Designing a minibinder against phytoene synthase

The target is phytoene synthase from Novosphingobium, possibly one domain of it: MNDTSILDTLPVEQRLALAYAPSVSRGGWTAGLALDVRLARIVLSSRETMLGQIRLAWWRDRLAADAPPGGEPLLRLIHASQVSRRALSALVDAWEEVLLDADGQHAEPLEHIAAARAGWITGLGGTGDADAGPAAMAWALADMSRMPSPHGALAQDLAERADWRRPRVSRPLRPLAILHALARRSRGRAGSQGGPATLLVAARVGLLGV

The starting binder has 71 residues: MFEALLERNPNLDKKSFKEEFKEEVRAEAERLGISEEEAFVELFPLLLRRFLGVKGEPDEEDKEEFRRFLS

Modelled complex:
Amino acid sequence: MNDTSILDTLPVEQRLALAYAPSVSRGGWTAGLALDVRLARIVLSSRETMLGQIRLAWWRDRLAADAPPGGEPLLRLIHASQVSRRALSALVDAWEEVLLDADGQHAEPLEHIAAARAGWITGLGGTGDADAGPAAMAWALADMSRMPSPHGALAQDLAERADWRRPRVSRPLRPLAILHALARRSRGRAGSQGGPATLLVAARVGLLGV
Amino acid sequence: MFEALLERNPNLDKKSFKEEFKEEVRAEAERLGISEEEAFVELFPLLLRRFLGVKGEPDEEDKEEFRRFLS
Repeated sequence: MNDTSILDTLPVEQRLALAYAPSVSRGGWTAGLALDVRLARIVLSSRETMLGQIRLAWWRDRLAADAPPGGEPLLRLIHASQVSRRALSALVDAWEEVLLDADGQHAEPLEHIAAARAGWITGLGGTGDADAGPAAMAWALADMSRMPSPHGALAQDLAERADWRRPRVSRPLRPLAILHALARRSRGRAGSQGGPATLLVAARVGLLGV
Repeated sequence: MFEALLERNPNLDKKSFKEEFKEEVRAEAERLGISEEEAFVELFPLLLRRFLGVKGEPDEEDKEEFRRFLS
């Protein structure tokens, strides 16, 4: 699977946000977003908890390896980019917590996913990106609120209490500004993504940083 | 090791295993240039060791045990 095939696994708003990533961070953004989609699919589709854990162990093992194996283009992209493999391993660990909480009884695993997303996202930025962490967590919780599981409702509750101040972030983190703006806009308008306003908000934030 | 796993999960059958690991097996088959059936035999005993925290690679007895389950 090449970079184009990896992009096709992403939700449309994420592909739109990546169009505004400078080349220096685009690989890392694509890798982190695509891995998160892959891990979510493992957790939400696994029929047996233990088999899901073993699939997550595959990702944990491959992320820890010094060289990417052939046969998995996403691992090649991860190793070729500046995204932190340690931060991505924390994301695997956090998704495993959701897998083990199949009944959706605990919100803490969702906070850990949000923190892990913030970890790899802020790693793509620099010292001037102080707003990146809270913004990434807010976006992540809103994004997870759409899951078709009991965890979706828990993520929605967390997102309502998150810090939604508009982030000031460097150009490498322009995709975060876009994703955050789109999520902030859609919080009170369930199911209203993908329209012409989505494109206009993304273009404004992508070109102007606001 | 694999036998203990099956004892704790009596509802597992070979169809469930094949469907669950389909993507990982396909990736491994492409990496090794072999069939998906043989890739599964190479892949799963290793993943089980990693899940259990056991270092090192599976030996031929581990692989043969899993191959018998799949056959």

The site centers on a helical stretch of the target that displays the hydrophobic side chains M50, L51, I54, A57 and W58. Charged target residues lie among and around them, including R38, R41, R55, D61 and R62, and the loops at S46 to E48 and G70 to E72 complete the surface. The starting binder meets it mainly through its second and third helices.

All structures and outcomes here are computed rather than measured, with each change judged by how a prediction rates the interface. Every mutant is built on the current lead, the best design so far, and compared with it.

1. Q: Binder L5, in the first helix, rests against target M50. What does L5F do? A: The modelled interaction gets stronger, and this mutant becomes the current lead. F5 touches target I54 as well as M50, so the larger ring probably covers more of the hydrophobic patch. Elsewhere, binder F51 reaches target A57, and binder R31 meets target G71 and leaves the like charge of target R62, while binder E24 loses its packing against target R55 and W58.

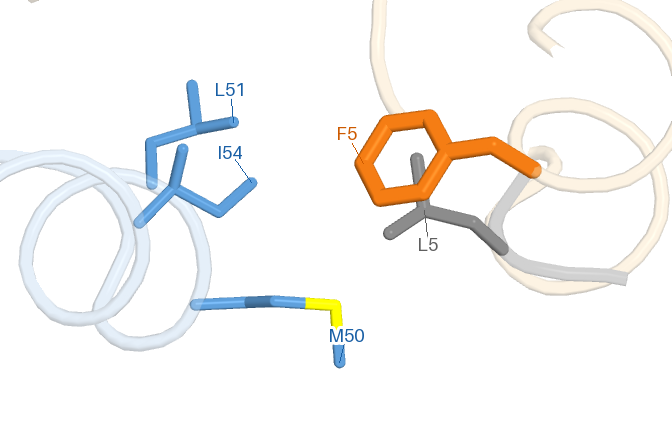
L5F beside target M50, L51 and I54, with the old side chain gray, the new one orange and target residues blue. Each close-up shows one of several predicted models, with close polar atoms joined by dashes; the text follows the consensus of the predictions, so the two can differ.

2. Q: Binder D59 lies in a loop and has no lasting contact with the target. Does D59S matter? A: It strengthens the modelled interaction and is carried forward. S59 makes no steady contact either, so the contacts do not explain the gain.

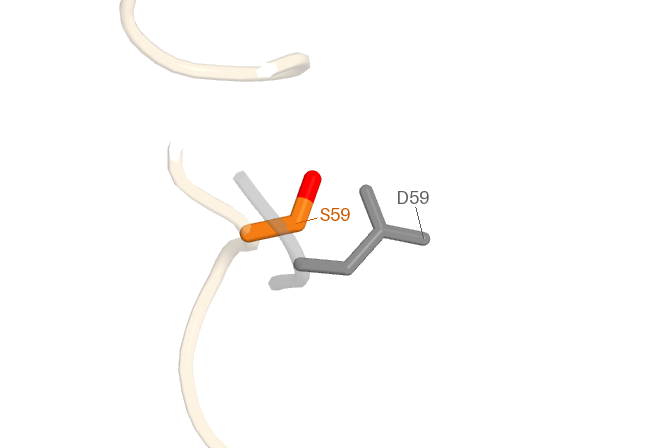
D59S, with no target residue near enough to draw.

3. Q: Binder L52, in the third helix, does not consistently touch the target. What follows from L52K? A: The modelled interaction becomes far weaker, and the change is dropped. The binder can no longer be placed with confidence. No lost contact of L52 accounts for this, though lysine may disturb the binder's own packing in this sequence.

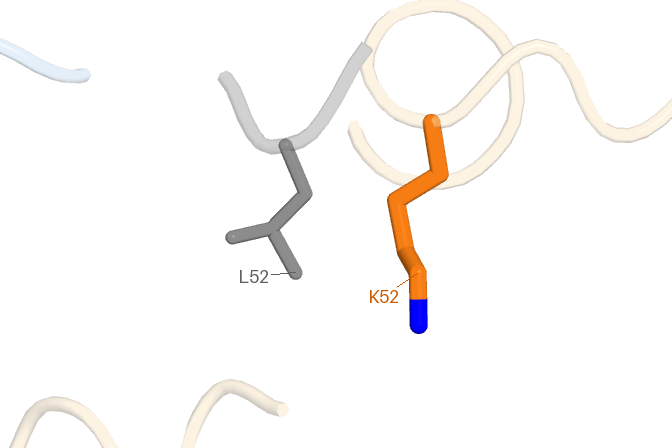
L52K laid onto the earlier pose, with no target residue near enough to draw.

4. Q: Binder F51, in the third helix, lies against target M50, Q53, I54 and A57. How does F51W fare? A: The modelled interaction gets weaker, so phenylalanine stays. W51 keeps target M50, Q53 and I54 but loses A57. Binder L12 also comes away from target E48 and L51, and binder R50 stops packing against target D61. The bulkier ring may keep the binder from settling as closely.

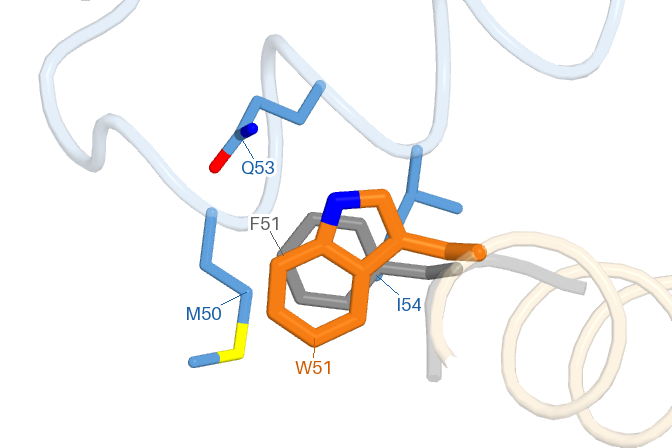
F51W with target M50, Q53 and I54, the old binder laid onto the new pose.

5. Q: Binder E20, in the second helix, forms a salt bridge with target R55 and hydrogen bonds to target S46 and the backbone of R47, E48 and G52. It also lies against target S46, L51 and R55, and its own backbone hydrogen bonds to that arginine. What happens with E20A? A: The modelled interaction is far weaker, and E20 is retained. No reliable pose emerges, probably because a methyl group supplies neither the charge nor the hydrogen bonds of the carboxylate.

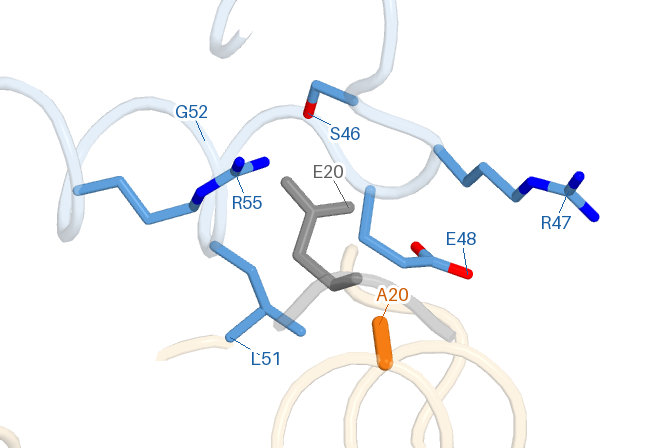
E20A laid onto the earlier pose, with target S46, R47, E48, L51, G52 and R55.

6. Q: E20N puts a polar amide where the binder's glutamate meets target R55 and the S46 loop. What is the result? A: The modelled interaction again weakens sharply, and the current lead stands. The binder's placement is uncertain. Asparagine can form hydrogen bonds but is shorter and neutral, which suggests that this spot needs reach, negative charge or both.

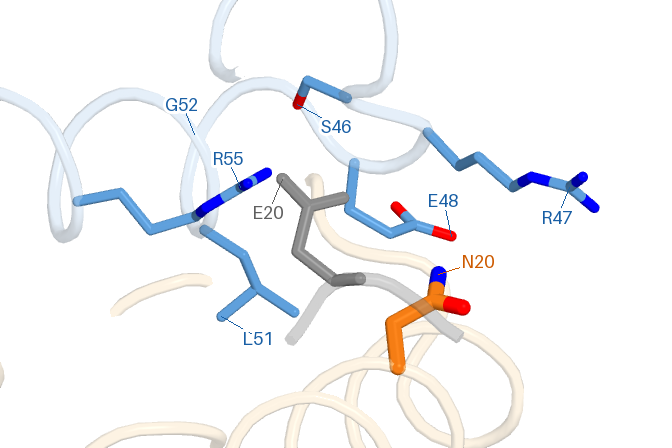
E20N laid onto the earlier pose, with target S46, R47, E48, L51, G52 and R55.

7. Q: Binder E23, in the second helix, makes a salt bridge with target R41. What does E23Q do? A: It leaves the modelled interaction much weaker and is discarded. The prediction finds no dependable arrangement. Glutamine has nearly the shape of glutamate, so the missing charge is the likely cause.

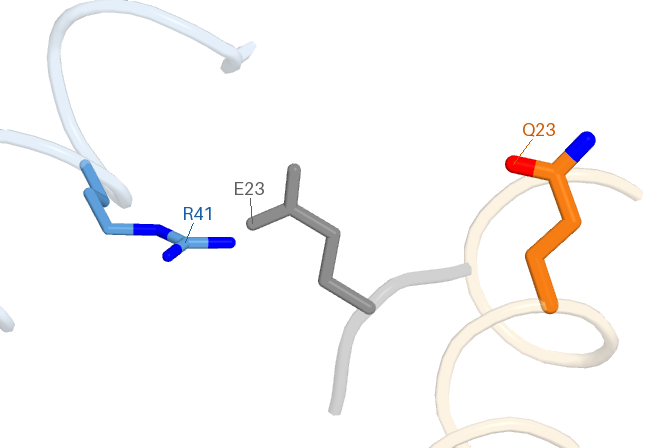
E23Q laid onto the earlier pose, with target R41.

8. Q: Binder R50, in the third helix, lies against target D61 and forms a salt bridge with it. How does R50H compare? A: The modelled interaction is far weaker, so arginine remains. There is no trustworthy pose to inspect, but histidine is shorter and mostly neutral, and probably cannot maintain the pairing with the aspartate.

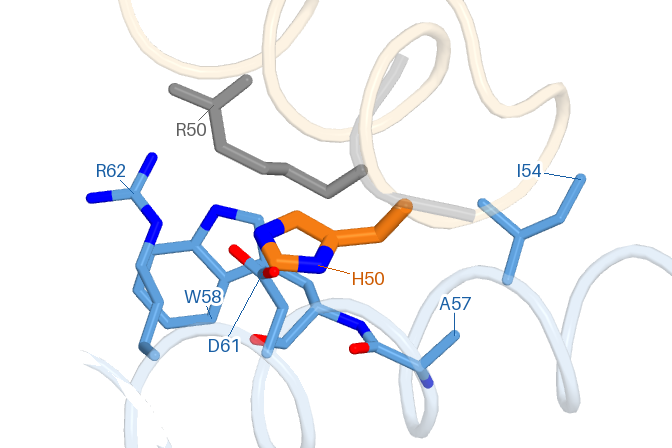
R50H laid onto the earlier pose, with target I54, A57, W58, D61 and R62.

9. Q: E23L replaces the binder's partner for target R41 with a hydrophobic side chain. What happens? A: A much weaker modelled interaction results, and E23 stays. The complex is not confidently predicted. Leucine and glutamine differ in polarity but both lack a charge, which again points to the salt bridge.

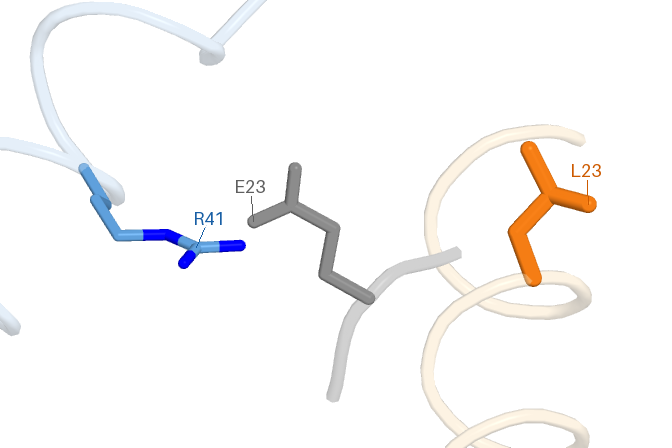
E23L laid onto the earlier pose, with target R41.

10. Q: Binder E20 sits between target R55 and the S46 loop, and also touches target L51. What does the aromatic ring of E20Y bring? A: The modelled interaction weakens greatly, and the mutant is set aside. No convincing pose is found. Tyrosine may be too bulky, but the simplest reading is that it lacks the carboxylate, as alanine and asparagine do.

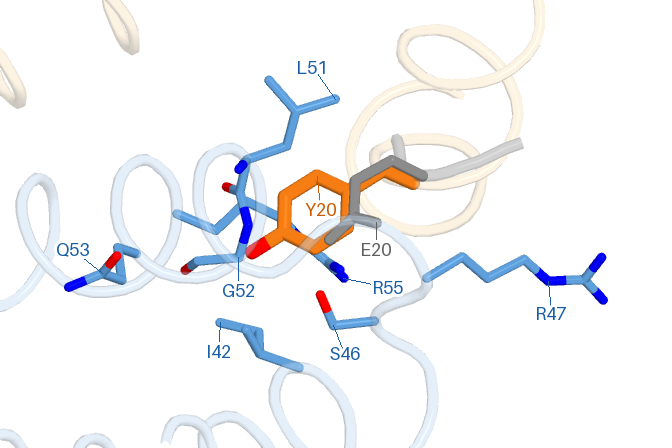
E20Y laid onto the earlier pose, with target I42, S46, R47, L51, G52, Q53 and R55.

11. Q: Binder E3, in the first helix, has no steady partner on the target. What comes of reversing its charge with E3R? A: The modelled interaction gets stronger, and E3R joins L5F and D59S in the current lead. R3 has no steady partner either. An effect on the binder's helix or overall charge is possible, but the contacts give no explanation.

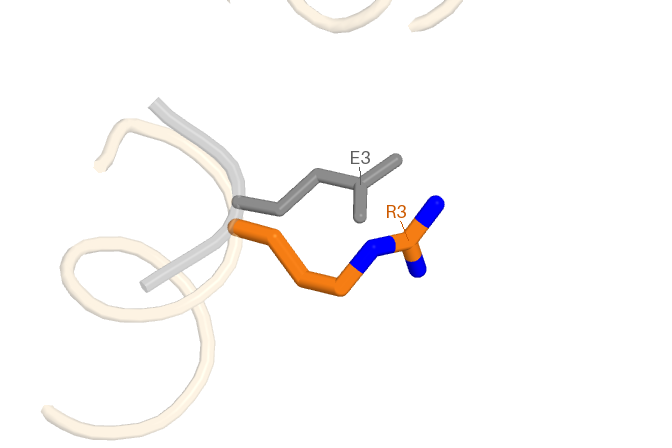
E3R, with no target residue near enough to draw.

12. Q: Binder L52 still makes no lasting target contact. How does L52K behave with E3R present? A: The modelled interaction is once more far weaker, and leucine is kept. K52 finds no regular partner, and a salt bridge between binder E19 and target R47 disappears. The effect seems indirect, and that loss may not be its cause.

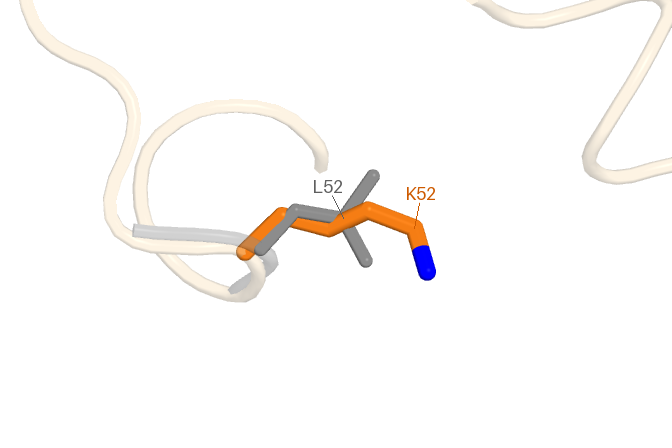
L52K, the old binder laid onto the new pose, with no target residue near enough to draw.

13. Q: Binder E24, in the second helix, lies along target R55 and forms a salt bridge with it. What does E24R do? A: It makes the modelled interaction far weaker and is not adopted. The binder has no well-defined placement. The change likely turns an attraction to target R55 into a repulsion.

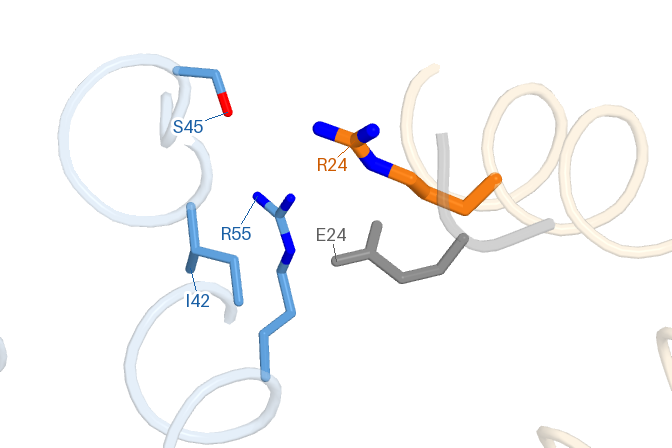
E24R laid onto the earlier pose, with target I42, S45 and R55.

14. Q: Binder L32, in the second helix, does not regularly touch the target. Does L32K make a difference? A: The modelled interaction stays about the same, and the current lead keeps L32. K32 also lacks a steady contact, consistent with a tolerant position outside the interface.

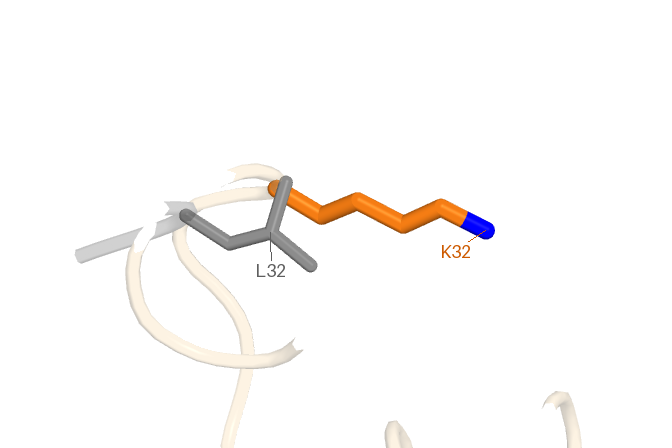
L32K, with no target residue near enough to draw.

15. Q: In the current lead, binder F51 touches target Q53, I54 and A57. What about F51L? A: The modelled interaction is essentially unchanged, so F51 is retained. Binder L51 meets target M50, Q53 and I54. Binder F21 gains target I54, binder E24 gains target W58, and binder E23 pairs with target R55. Meanwhile binder F5, S16 and E19 lose their respective contacts with target I54, E48 and R47. The gains and losses plausibly cancel.

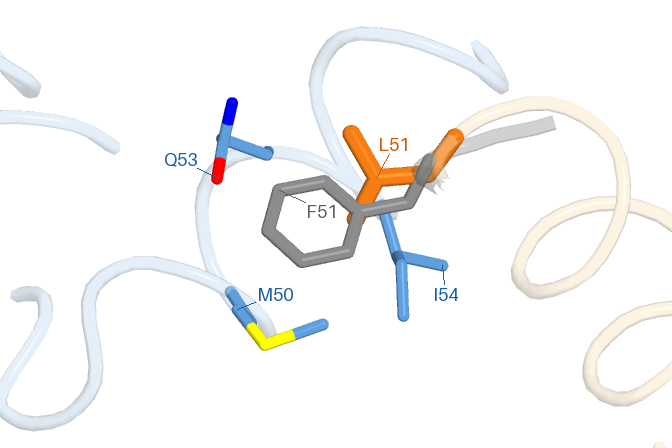
F51L with target M50, Q53 and I54, the old binder laid onto the new pose.

16. Q: In the binder's third helix, P45 and L52 have no steady target contact, while F51 touches target Q53, I54 and A57. What does P45L/F51L/L52K do? A: The modelled interaction gets stronger, and all three changes enter the current lead. The pose shifts: binder L51 lies against target M50 and Q53, binder K52 reaches target M50, and binder L45 has no lasting contact. Binder F21 gains target I54, binder E24 gains target W58, and binder E23 forms a salt bridge with target R38. Binder F5 loses target I54, and binder L12 loses target E48 and L51. Alone, F51L is neutral and L52K is very damaging, so context matters. Replacing proline may regularize the helix and let the lysine's hydrocarbon stem meet the methionine, but P45L is never tested alone and the credit belongs to the combination.

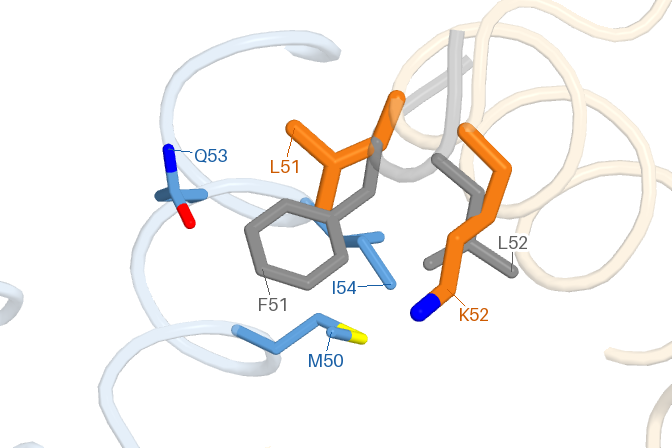
F51L and L52K with target M50, Q53 and I54, the old binder laid onto the new pose.

17. Q: Binder F21, in the second helix, sits against target L51, I54 and R55. What happens when F21E puts an acid there? A: The modelled interaction becomes far weaker, and F21 stays. No pose is predicted with confidence. Although target R55 is close, losing the ring and burying a charge against target L51 and I54 probably costs more than a salt bridge could repay.

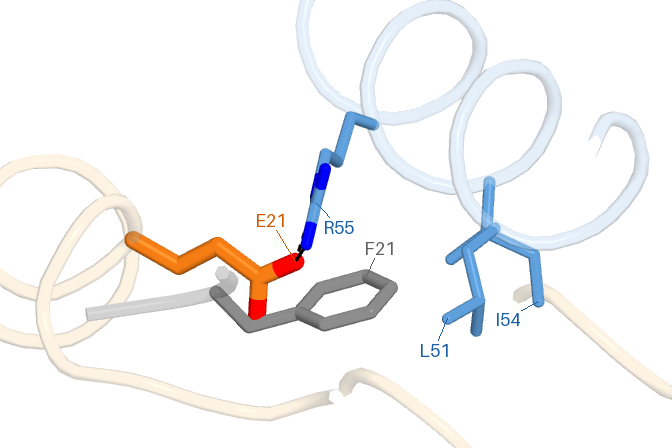
F21E with target L51, I54 and R55.

The best design overall is mutant 16, which carries E3R/L5F/P45L/F51L/L52K/D59S. Its modelled interaction is far stronger than that of the starting binder, and its interface is confidently predicted.

Its sequence is: MFRAFLERNPNLDKKSFKEEFKEEVRAEAERLGISEEEAFVELFLLLLRRLKGVKGEPSEEDKEEFRRFLS

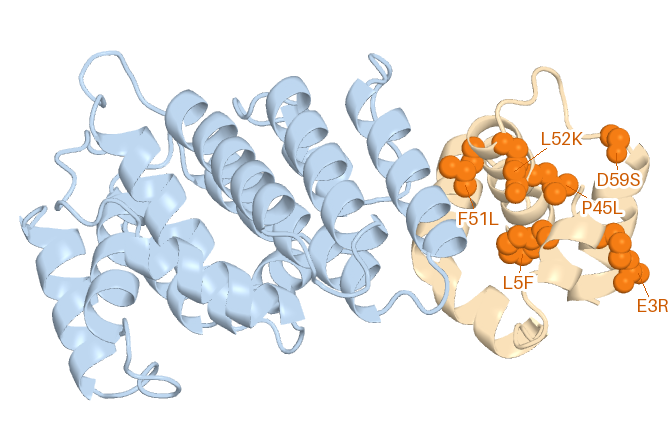
The final complex, with the target pale blue, the binder pale orange and side chains that differ from the start as orange spheres.

Against this target, the predictions favor a row of glutamates on the binder's second helix, facing the target's arginines. In the final model, binder E23 pairs with target R38 and R41, while binder E24 pairs with target R55 and hydrogen bonds to target W59. Binder E20 lies against target L51 and R55, although its earlier salt bridge and loop hydrogen bonds are no longer seen. On the third helix, the predictions favor a long positive side chain, binder R50, opposite target D61.

They also favor hydrophobic cover for target M50, L51, I54, A57 and W58. The rings of binder F5 and F21 have direct support from the mutants, while binder F17, L43, F44, L47 and L48 touch the patch but are untested. Binder position 51 accepts phenylalanine or leucine. Changes away from the contact surface, such as E3R and D59S, can help too.

The predictions argue against removing the acid at binder position 20 or 23, reversing the charge at 24, or placing histidine at 50, an acid at 21 or tryptophan at 51. Lysine at binder position 52 is favored only in the company of P45L and F51L.